The target is 7,8-dihydroneopterin aldolase from Eisenbacteria bacterium.

Target sequence: MDRMSLVNMVLFPRLGVTEWEKEGVNKVALDLDLYLDMEAAAREDRMSATVDYSEVYTRVQEVSKVRKYHLIESLTHDIVQTVFESFPQVVRVVARLRKKNLPFDANLDHVEVSLDRSR

Starting minibinder sequence: QTAAEAAMRAILYRIRDFYDQLLEAAQRGDIEGLERIKEEMAESIRQFGETHRELYDENRYIFEDAIENAEDLLEMVRRRQQ

In silico complex, binder last:
Amino acid sequence: MDRMSLVNMVLFPRLGVTEWEKEGVNKVALDLDLYLDMEAAAREDRMSATVDYSEVYTRVQEVSKVRKYHLIESLTHDIVQTVFESFPQVVRVVARLRKKNLPFDANLDHVEVSLDRSR
Amino acid sequence: QTAAEAAMRAILYRIRDFYDQLLEAAQRGDIEGLERIKEEMAESIRQFGETHRELYDENRYIFEDAIENAEDLLEMVRRRQQ
């Protein structure tokens, strides 16, 4: 299955456990793997036969801004759902969301959530 | 209580507004704009810390993260243009 990936997409969602964390700036980074058949686009060099990755970027940015999230799992879930709703050609999504800014002093680089969903 | 909440909400909204500007500047590759906006945000945070010291200290990591994340964004854009 062919794949298009958006790698290290930086988002500033309204995310956190406390009231002030949700209202503040919360950096996360996203890897997004989109699985679709790219044969027609590759063969015919035709934009309409593929997914426009700039539209994917825009839609994901919008999801991260619209609602407040307590859990990174919930944000990641909504990202996957918006991709399925907006891009019918995509048959499977793997989303990996990383949060490096932690609200405690931790000896680790980041926390990552990975969701792998098929239509 | 409500005055402290209002002050905290106000500085957080200003920071998010600065971030909307930072992201627009980053998309244009505007390094001078990024530097200026980052400095304006840092100054606003400093002034908040001077006028609301206890509230700043209780939430220090939020403000320090805002500065660090802006510095990271600036560095990312610089590397893309190198």
């Amino acid at each position: 299955m062919d794949r298009m990936s958006l790698v290290n997409m930086v988002l500033f969602p309204r995310l956190g456990v406390t009231e002030w964390e949700k209202e503040g700036v919360n950096k996360v980074a996203l890897d997004l793997d989109l699985y679709l058949d790219m044969e027609a686009a590759a063969r015919e060099d035709r934009m309409s036969a593929t997914v426009d990755y700039s539209e994917v970027y825009t839609r994901v940015q919008e999801v991260s801004k619209v609602r407040k999230y307590h859990l990174i799992e919930s944000l990641t879930h909504d990202i996957v759902q918006t991709v399925f709703e907006s891009f019918p050609q995509v048959v499977r999504v793997v989303a990996r969301l990383r949060k490096k800014n932690l609200p405690f002093d931790a000896n680790l680089d980041h926390v990552e959530v990975s969701l792998d969903r098929s239509r | 209580q409500t005055a402290a909440e209002a002050a905290m909400r106000a500085i957080l909204y200003r920071i998010r507004d600065f971030y909307d500007q930072l992201l627009e500047a980053a998309q244009r590759g505007d390094i001078e704009g990024l530097e200026r906006i980052k400095e304006e945000m840092a100054e606003s945070i400093r002034q908040f810390g001077e006028t609301h010291r206890e509230l700043y200290d209780e939430n220090r990591y939020i403000f320090e993260d805002a500065i660090e994340n802006a510095e990271d964004l600036l560095e990312m854009v610089r590397r893309r243009q190198q």

All structures and binding effects here are computed by a model, not measured.

What happens when the binder takes R9Q and D20N, both in helix 1?

Prediction: The mutant is less likely to bind, by the model, and the starting design remains the parent. Binder R9 lies against W20 in a target helix, whereas Q9 only grazes that ring. Binder N20 gives up the faint contact of D20 with target K65. Losing arginine's flat, charged group beside the tryptophan may be the cost, but the two mutations are not separated.

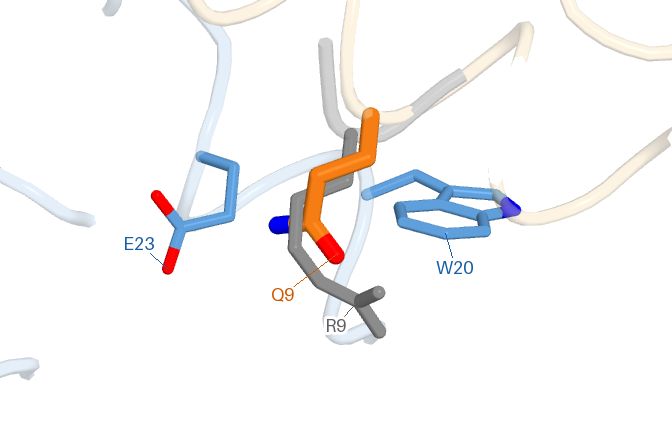
R9Q beside target W20 and E23, with the old side chain gray, the new one orange and target residues blue. These views use one predicted model apiece and draw its polar contacts as dashes; the text follows the consensus of the predictions, so the two can differ.

How does the binder fare with L12Y and I15Q in helix 1?

Prediction: Predicted binding is much weaker. In the parent, L12 rests on target W20 and E23, and I15 on V25 in a target loop. The model cannot place the mutant with confidence. A bulkier ring at 12 or a polar amide at 15 could each upset this largely nonpolar fit.

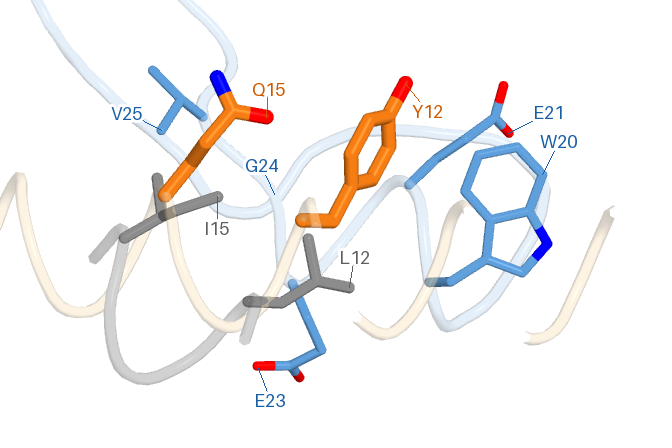
L12Y and I15Q with target W20, E21, E23, G24 and V25.

What does N59H, in the binder's helix 3, do?

Prediction: By the model, the likelihood of binding is about the same, so the parent stays. Binder N59 only brushes target W20, while H59 sits more fully against it. The added contact brings no evident gain.

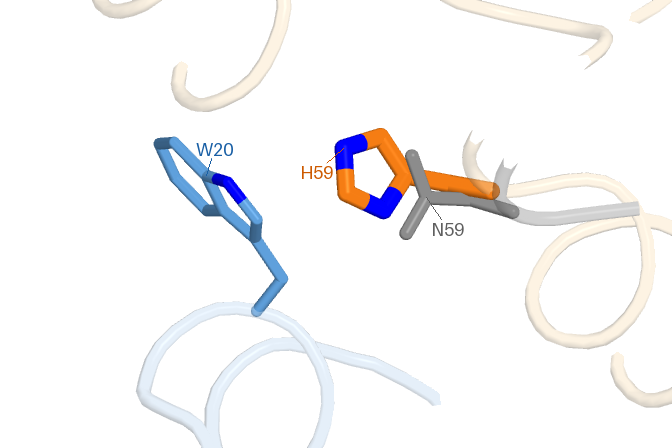
N59H next to target W20.

What follows from pairing L12D with Y19F in helix 1?

Prediction: This mutant is far less likely to bind, by the model. The parent's L12 meets target W20 and E23, and its Y19 meets target F12 and V25, but the mutant has no reliable pose. Aspartate would shorten the side chain and put a negative charge near target E23, making L12D the likelier culprit, though neither mutation is tested alone.

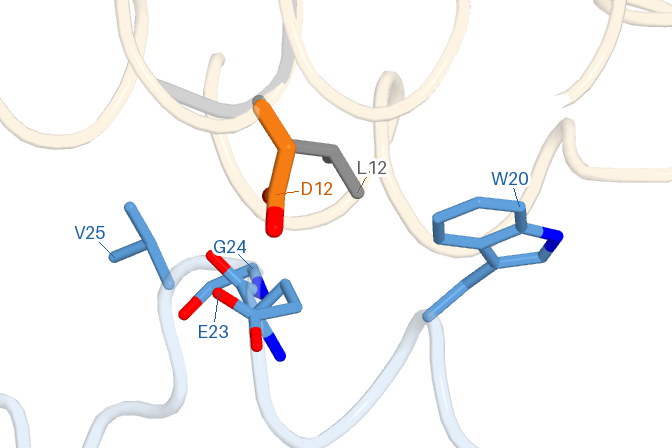
L12D laid onto the parent's pose, with target W20, E23, G24 and V25.

How do R9H and D20E in helix 1 affect the binder?

Prediction: Predicted binding is essentially unchanged, and neither mutation is kept. Binder H9 lies against target W20 as arginine does, and binder E20 retains a glancing contact with target K65. Histidine's flat, polar ring may be an adequate substitute for the flat end of arginine.

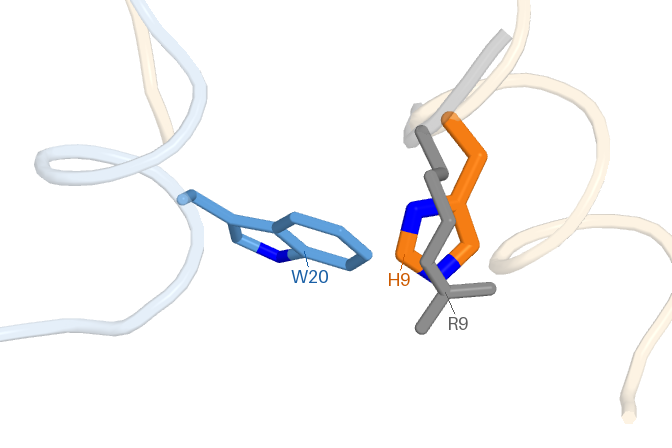
R9H next to target W20.

What comes of Y19F in helix 1 together with N69I in helix 3?

Prediction: Predicted binding is much stronger, and this mutant becomes the parent. Binder F19 keeps the tyrosine's contacts with target F12 and V25. Binder N69 touches target K27 and hydrogen-bonds to N101; I69 gives up that bond but nestles among target V25, N26, K27 and N101. Binder R16 also gains contact with target E23, and binder Y61 with target F104.

Broader nonpolar contact across these target loops plausibly outweighs the lost hydrogen bond. Removing the tyrosine hydroxyl may help as well, so the credit belongs to the pair.

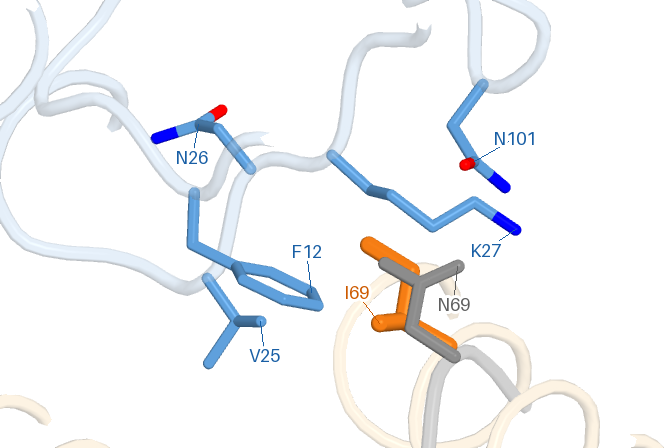
N69I among target F12, V25, N26, K27 and N101.

How does this parent respond to M8Q in helix 1 and A66S in helix 3?

Prediction: The model rates the mutant far less likely to bind. In the parent, M8 leans on target W20 and A66 on target V25, while the mutant's placement is uncertain. Both mutations put polar groups at nonpolar contacts, and this result cannot tell their effects apart.

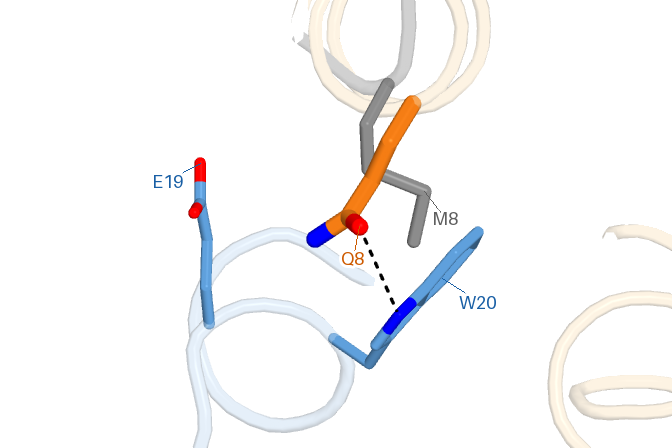
M8Q with target E19 and W20.

What about M8Q alone?

Prediction: Predicted binding is far weaker. Binder Q8 still touches target W20 and adds a hydrogen bond to it. Binder I11 and N59 also engage that tryptophan, and binder R16 bonds to the backbone of target G24, but binder E5 and R9 lose their contacts with W20. The new bonds apparently do not make up for losing methionine and rearranging the residues around the ring.

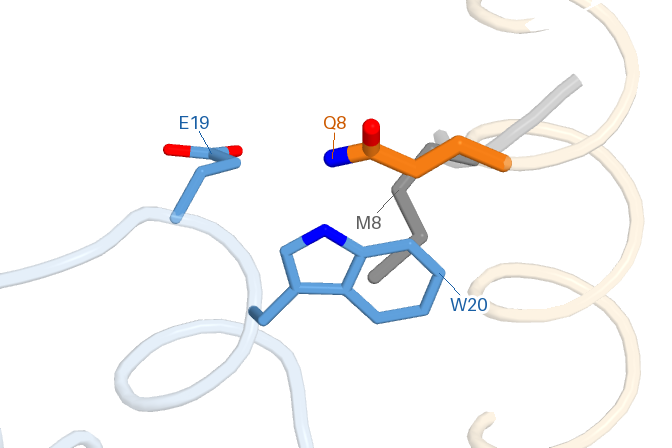
The single mutation M8Q beside target E19 and W20.

What is the effect of E68K and I69V, neighbors in helix 3?

Prediction: The mutant is much less likely to bind, by the model. It adopts a different pose, in which binder K68 has no lasting target contact to replace the hydrogen bond from E68 to target N101. Binder V69 meets target V10 and F12 instead of V25, N26, K27 and N101. The charge reversal, the smaller side chain or both may loosen the hold on these loops.

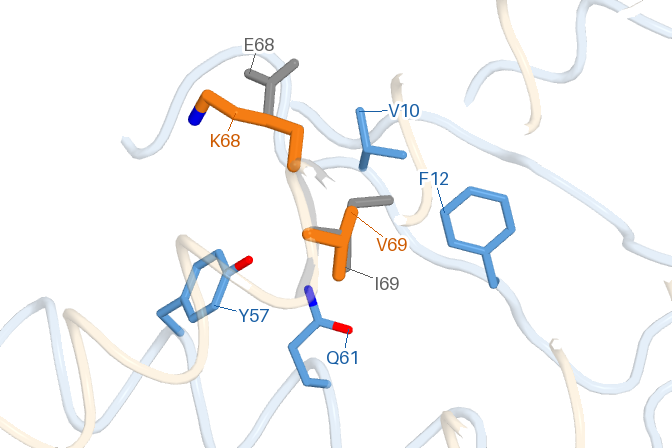
I69V and E68K, with the old binder laid onto the new pose and target V10, F12, Y57 and Q61 drawn.

How does the binder do with M8L in helix 1?

Prediction: Predicted binding is again much weaker. The parent's M8 contacts target W20, but with leucine the model finds no dependable arrangement. Since both glutamine and leucine fare poorly, this spot seems to need more than either length or nonpolar character. Methionine combines the two in a flexible, unbranched chain.

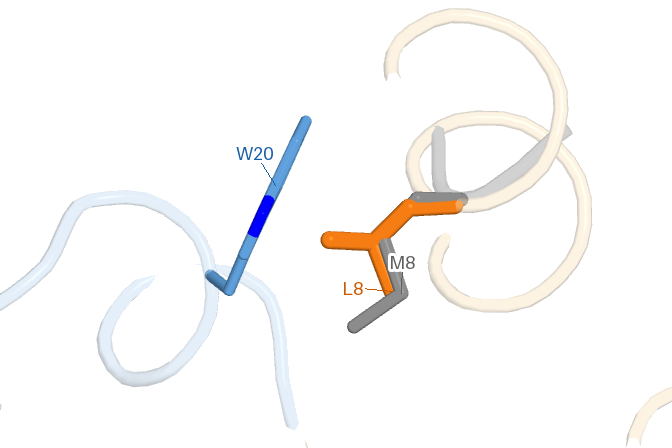
M8L laid onto the parent's pose beside target W20.

What does A66S in helix 3 do by itself?

Prediction: The model sees little difference in the likelihood of binding, and A66 is retained. Binder S66 sits against target V25 just as alanine does, so a small hydroxyl appears to be tolerated. This points to M8Q as the main cause of the earlier double mutant's decline.

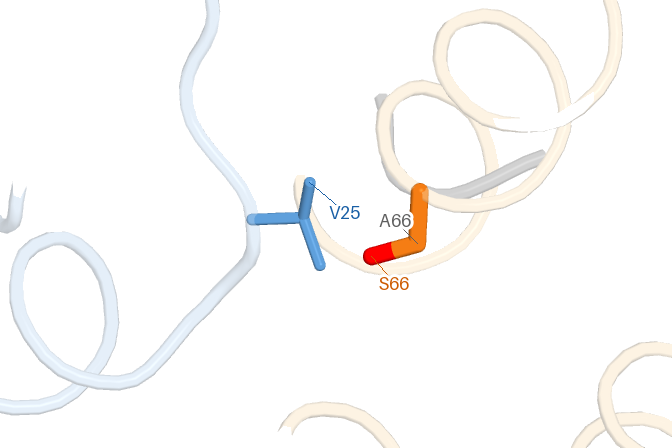
A66S next to target V25.

What happens with A3E, near the start of helix 1?

Prediction: Predicted binding holds about level, and the parent is unchanged. Neither alanine nor glutamate at binder position 3 stays in contact with the target, which fits the lack of effect.

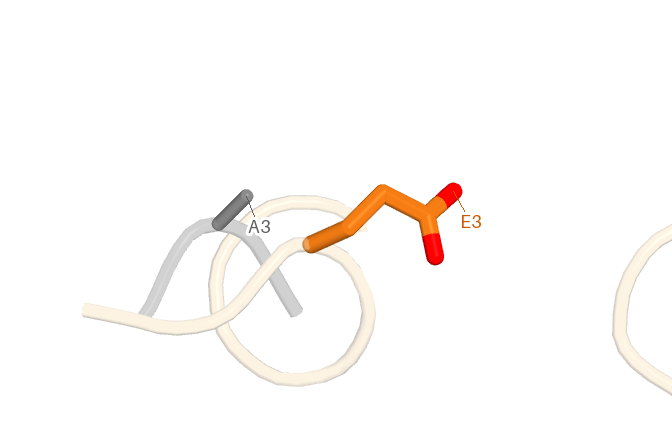
A3E, with no target residue close enough to be drawn.

How does Y13H in helix 1 turn out?

Prediction: This mutant is more likely to bind, by the model, and takes over as the parent. Neither Y13 nor H13 of the binder makes a persistent target contact. Nearby, binder R16 loses both a salt bridge to target E23 and a hydrogen bond to its backbone. The contacts do not explain the gain.

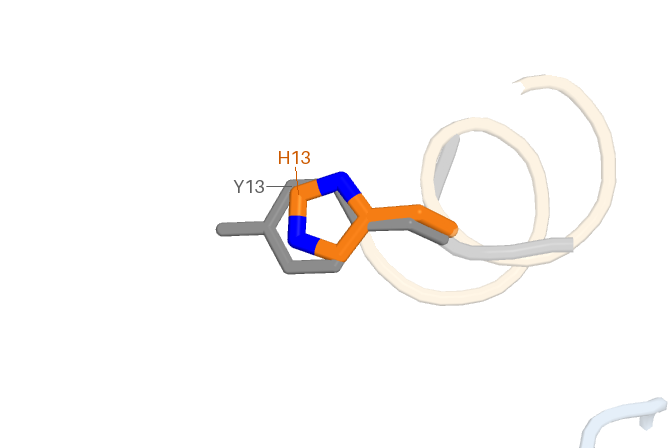
Y13H, with no target residue near enough to be shown.

What results from F18L in helix 1 plus N59H in helix 3?

Prediction: Predicted binding is stronger, and both mutations pass into the next parent. Binder position 18 has no regular target contact before or after, and H59 only skims target W20, as N59 does. N59H alone makes little difference in the starting design, which hints at an indirect effect of F18L within the binder. However, F18L is not tested alone, and the contacts offer no explanation.

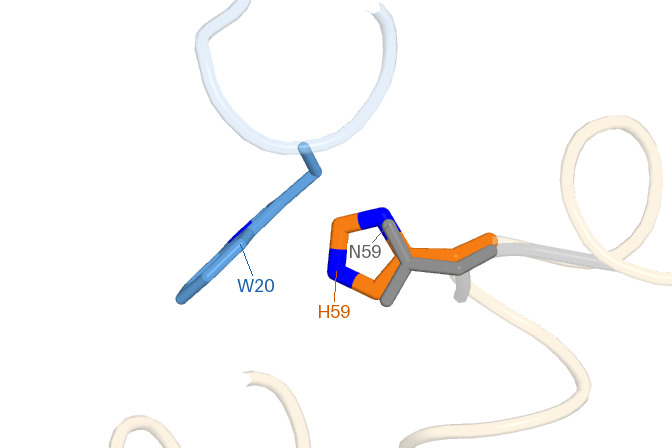
N59H beside target W20.

What do M8Q and A66S do together in this parent?

Prediction: By the model, binding is far less likely. Binder S66 keeps the contact with target V25, and binder Q8 both touches and hydrogen-bonds to target W20. That tryptophan gains contacts with binder I11 and F63 and a hydrogen bond with H59, but loses binder R9. This resembles M8Q alone, and again more contacts do not mean stronger predicted binding.

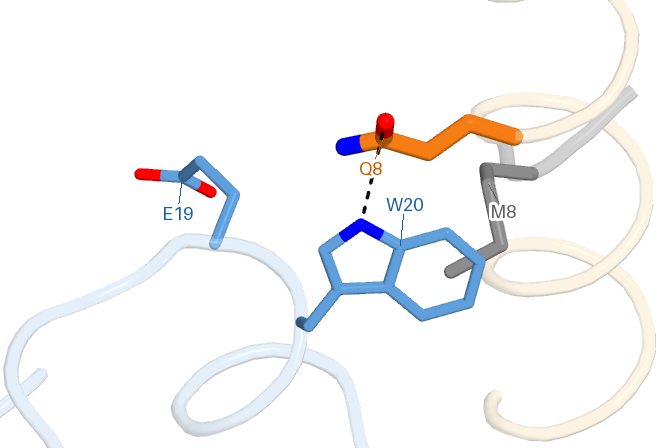
M8Q shown with target E19 and W20.

What is the outcome of R9L in helix 1?

Prediction: Predicted binding is much weaker, so R9 stays. Binder L9 still lies against target W20, and the contacts alone do not account for the drop. Arginine and histidine may stack on the ring in a way that leucine cannot, while glutamine scarcely reaches it.

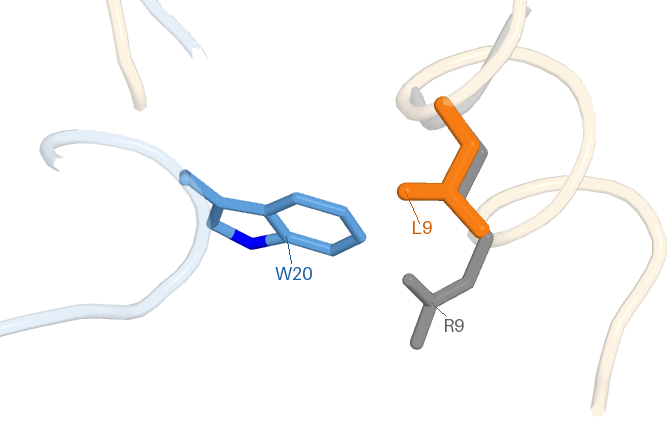
R9L next to target W20.

The best design overall carries Y13H, F18L, Y19F, N59H and N69I. Its predicted binding is much stronger than that of the starting design, and the model is confident of its interface.

Final sequence: QTAAEAAMRAILHRIRDLFDQLLEAAQRGDIEGLERIKEEMAESIRQFGETHRELYDEHRYIFEDAIEIAEDLLEMVRRRQQ

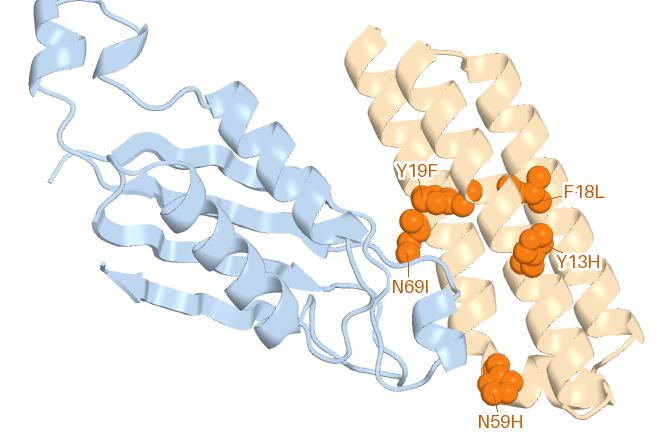
The whole final complex, with the target pale blue, the binder pale orange and the side chains that differ from the start as orange spheres.

What does this target want from a binder?

The predictions favor surrounding target W20 with binder E5, M8, R9, L12 and I62. Position 8 does best with methionine rather than glutamine or leucine. Position 9 suits arginine and appears to accept histidine, but not leucine. Leucine is the safer choice at 12, where tyrosine and aspartate each occur in double mutants with much weaker predicted binding.

Around target F12 and V25, the predictions favor the nonpolar pair F19 and I69, with a small residue, alanine or serine, at binder position 66. Binder L23 on target F12 and M76 on target V10 extend this surface. Polar contacts complete the modelled interface: binder E68 bonds to target N101, D72 forms a salt bridge with target K27, R16 bonds to the backbone of target G24, and Y61 lies on target P103 and F104 while bonding to D105. Of these, only E68 is mutated, and combining E68K with I69V is best avoided.

The predictions also favor keeping binder H13 and the L18 and H59 pair, for reasons the contacts do not reveal. They give no support to trading the close fit around target W20 for extra hydrogen bonds.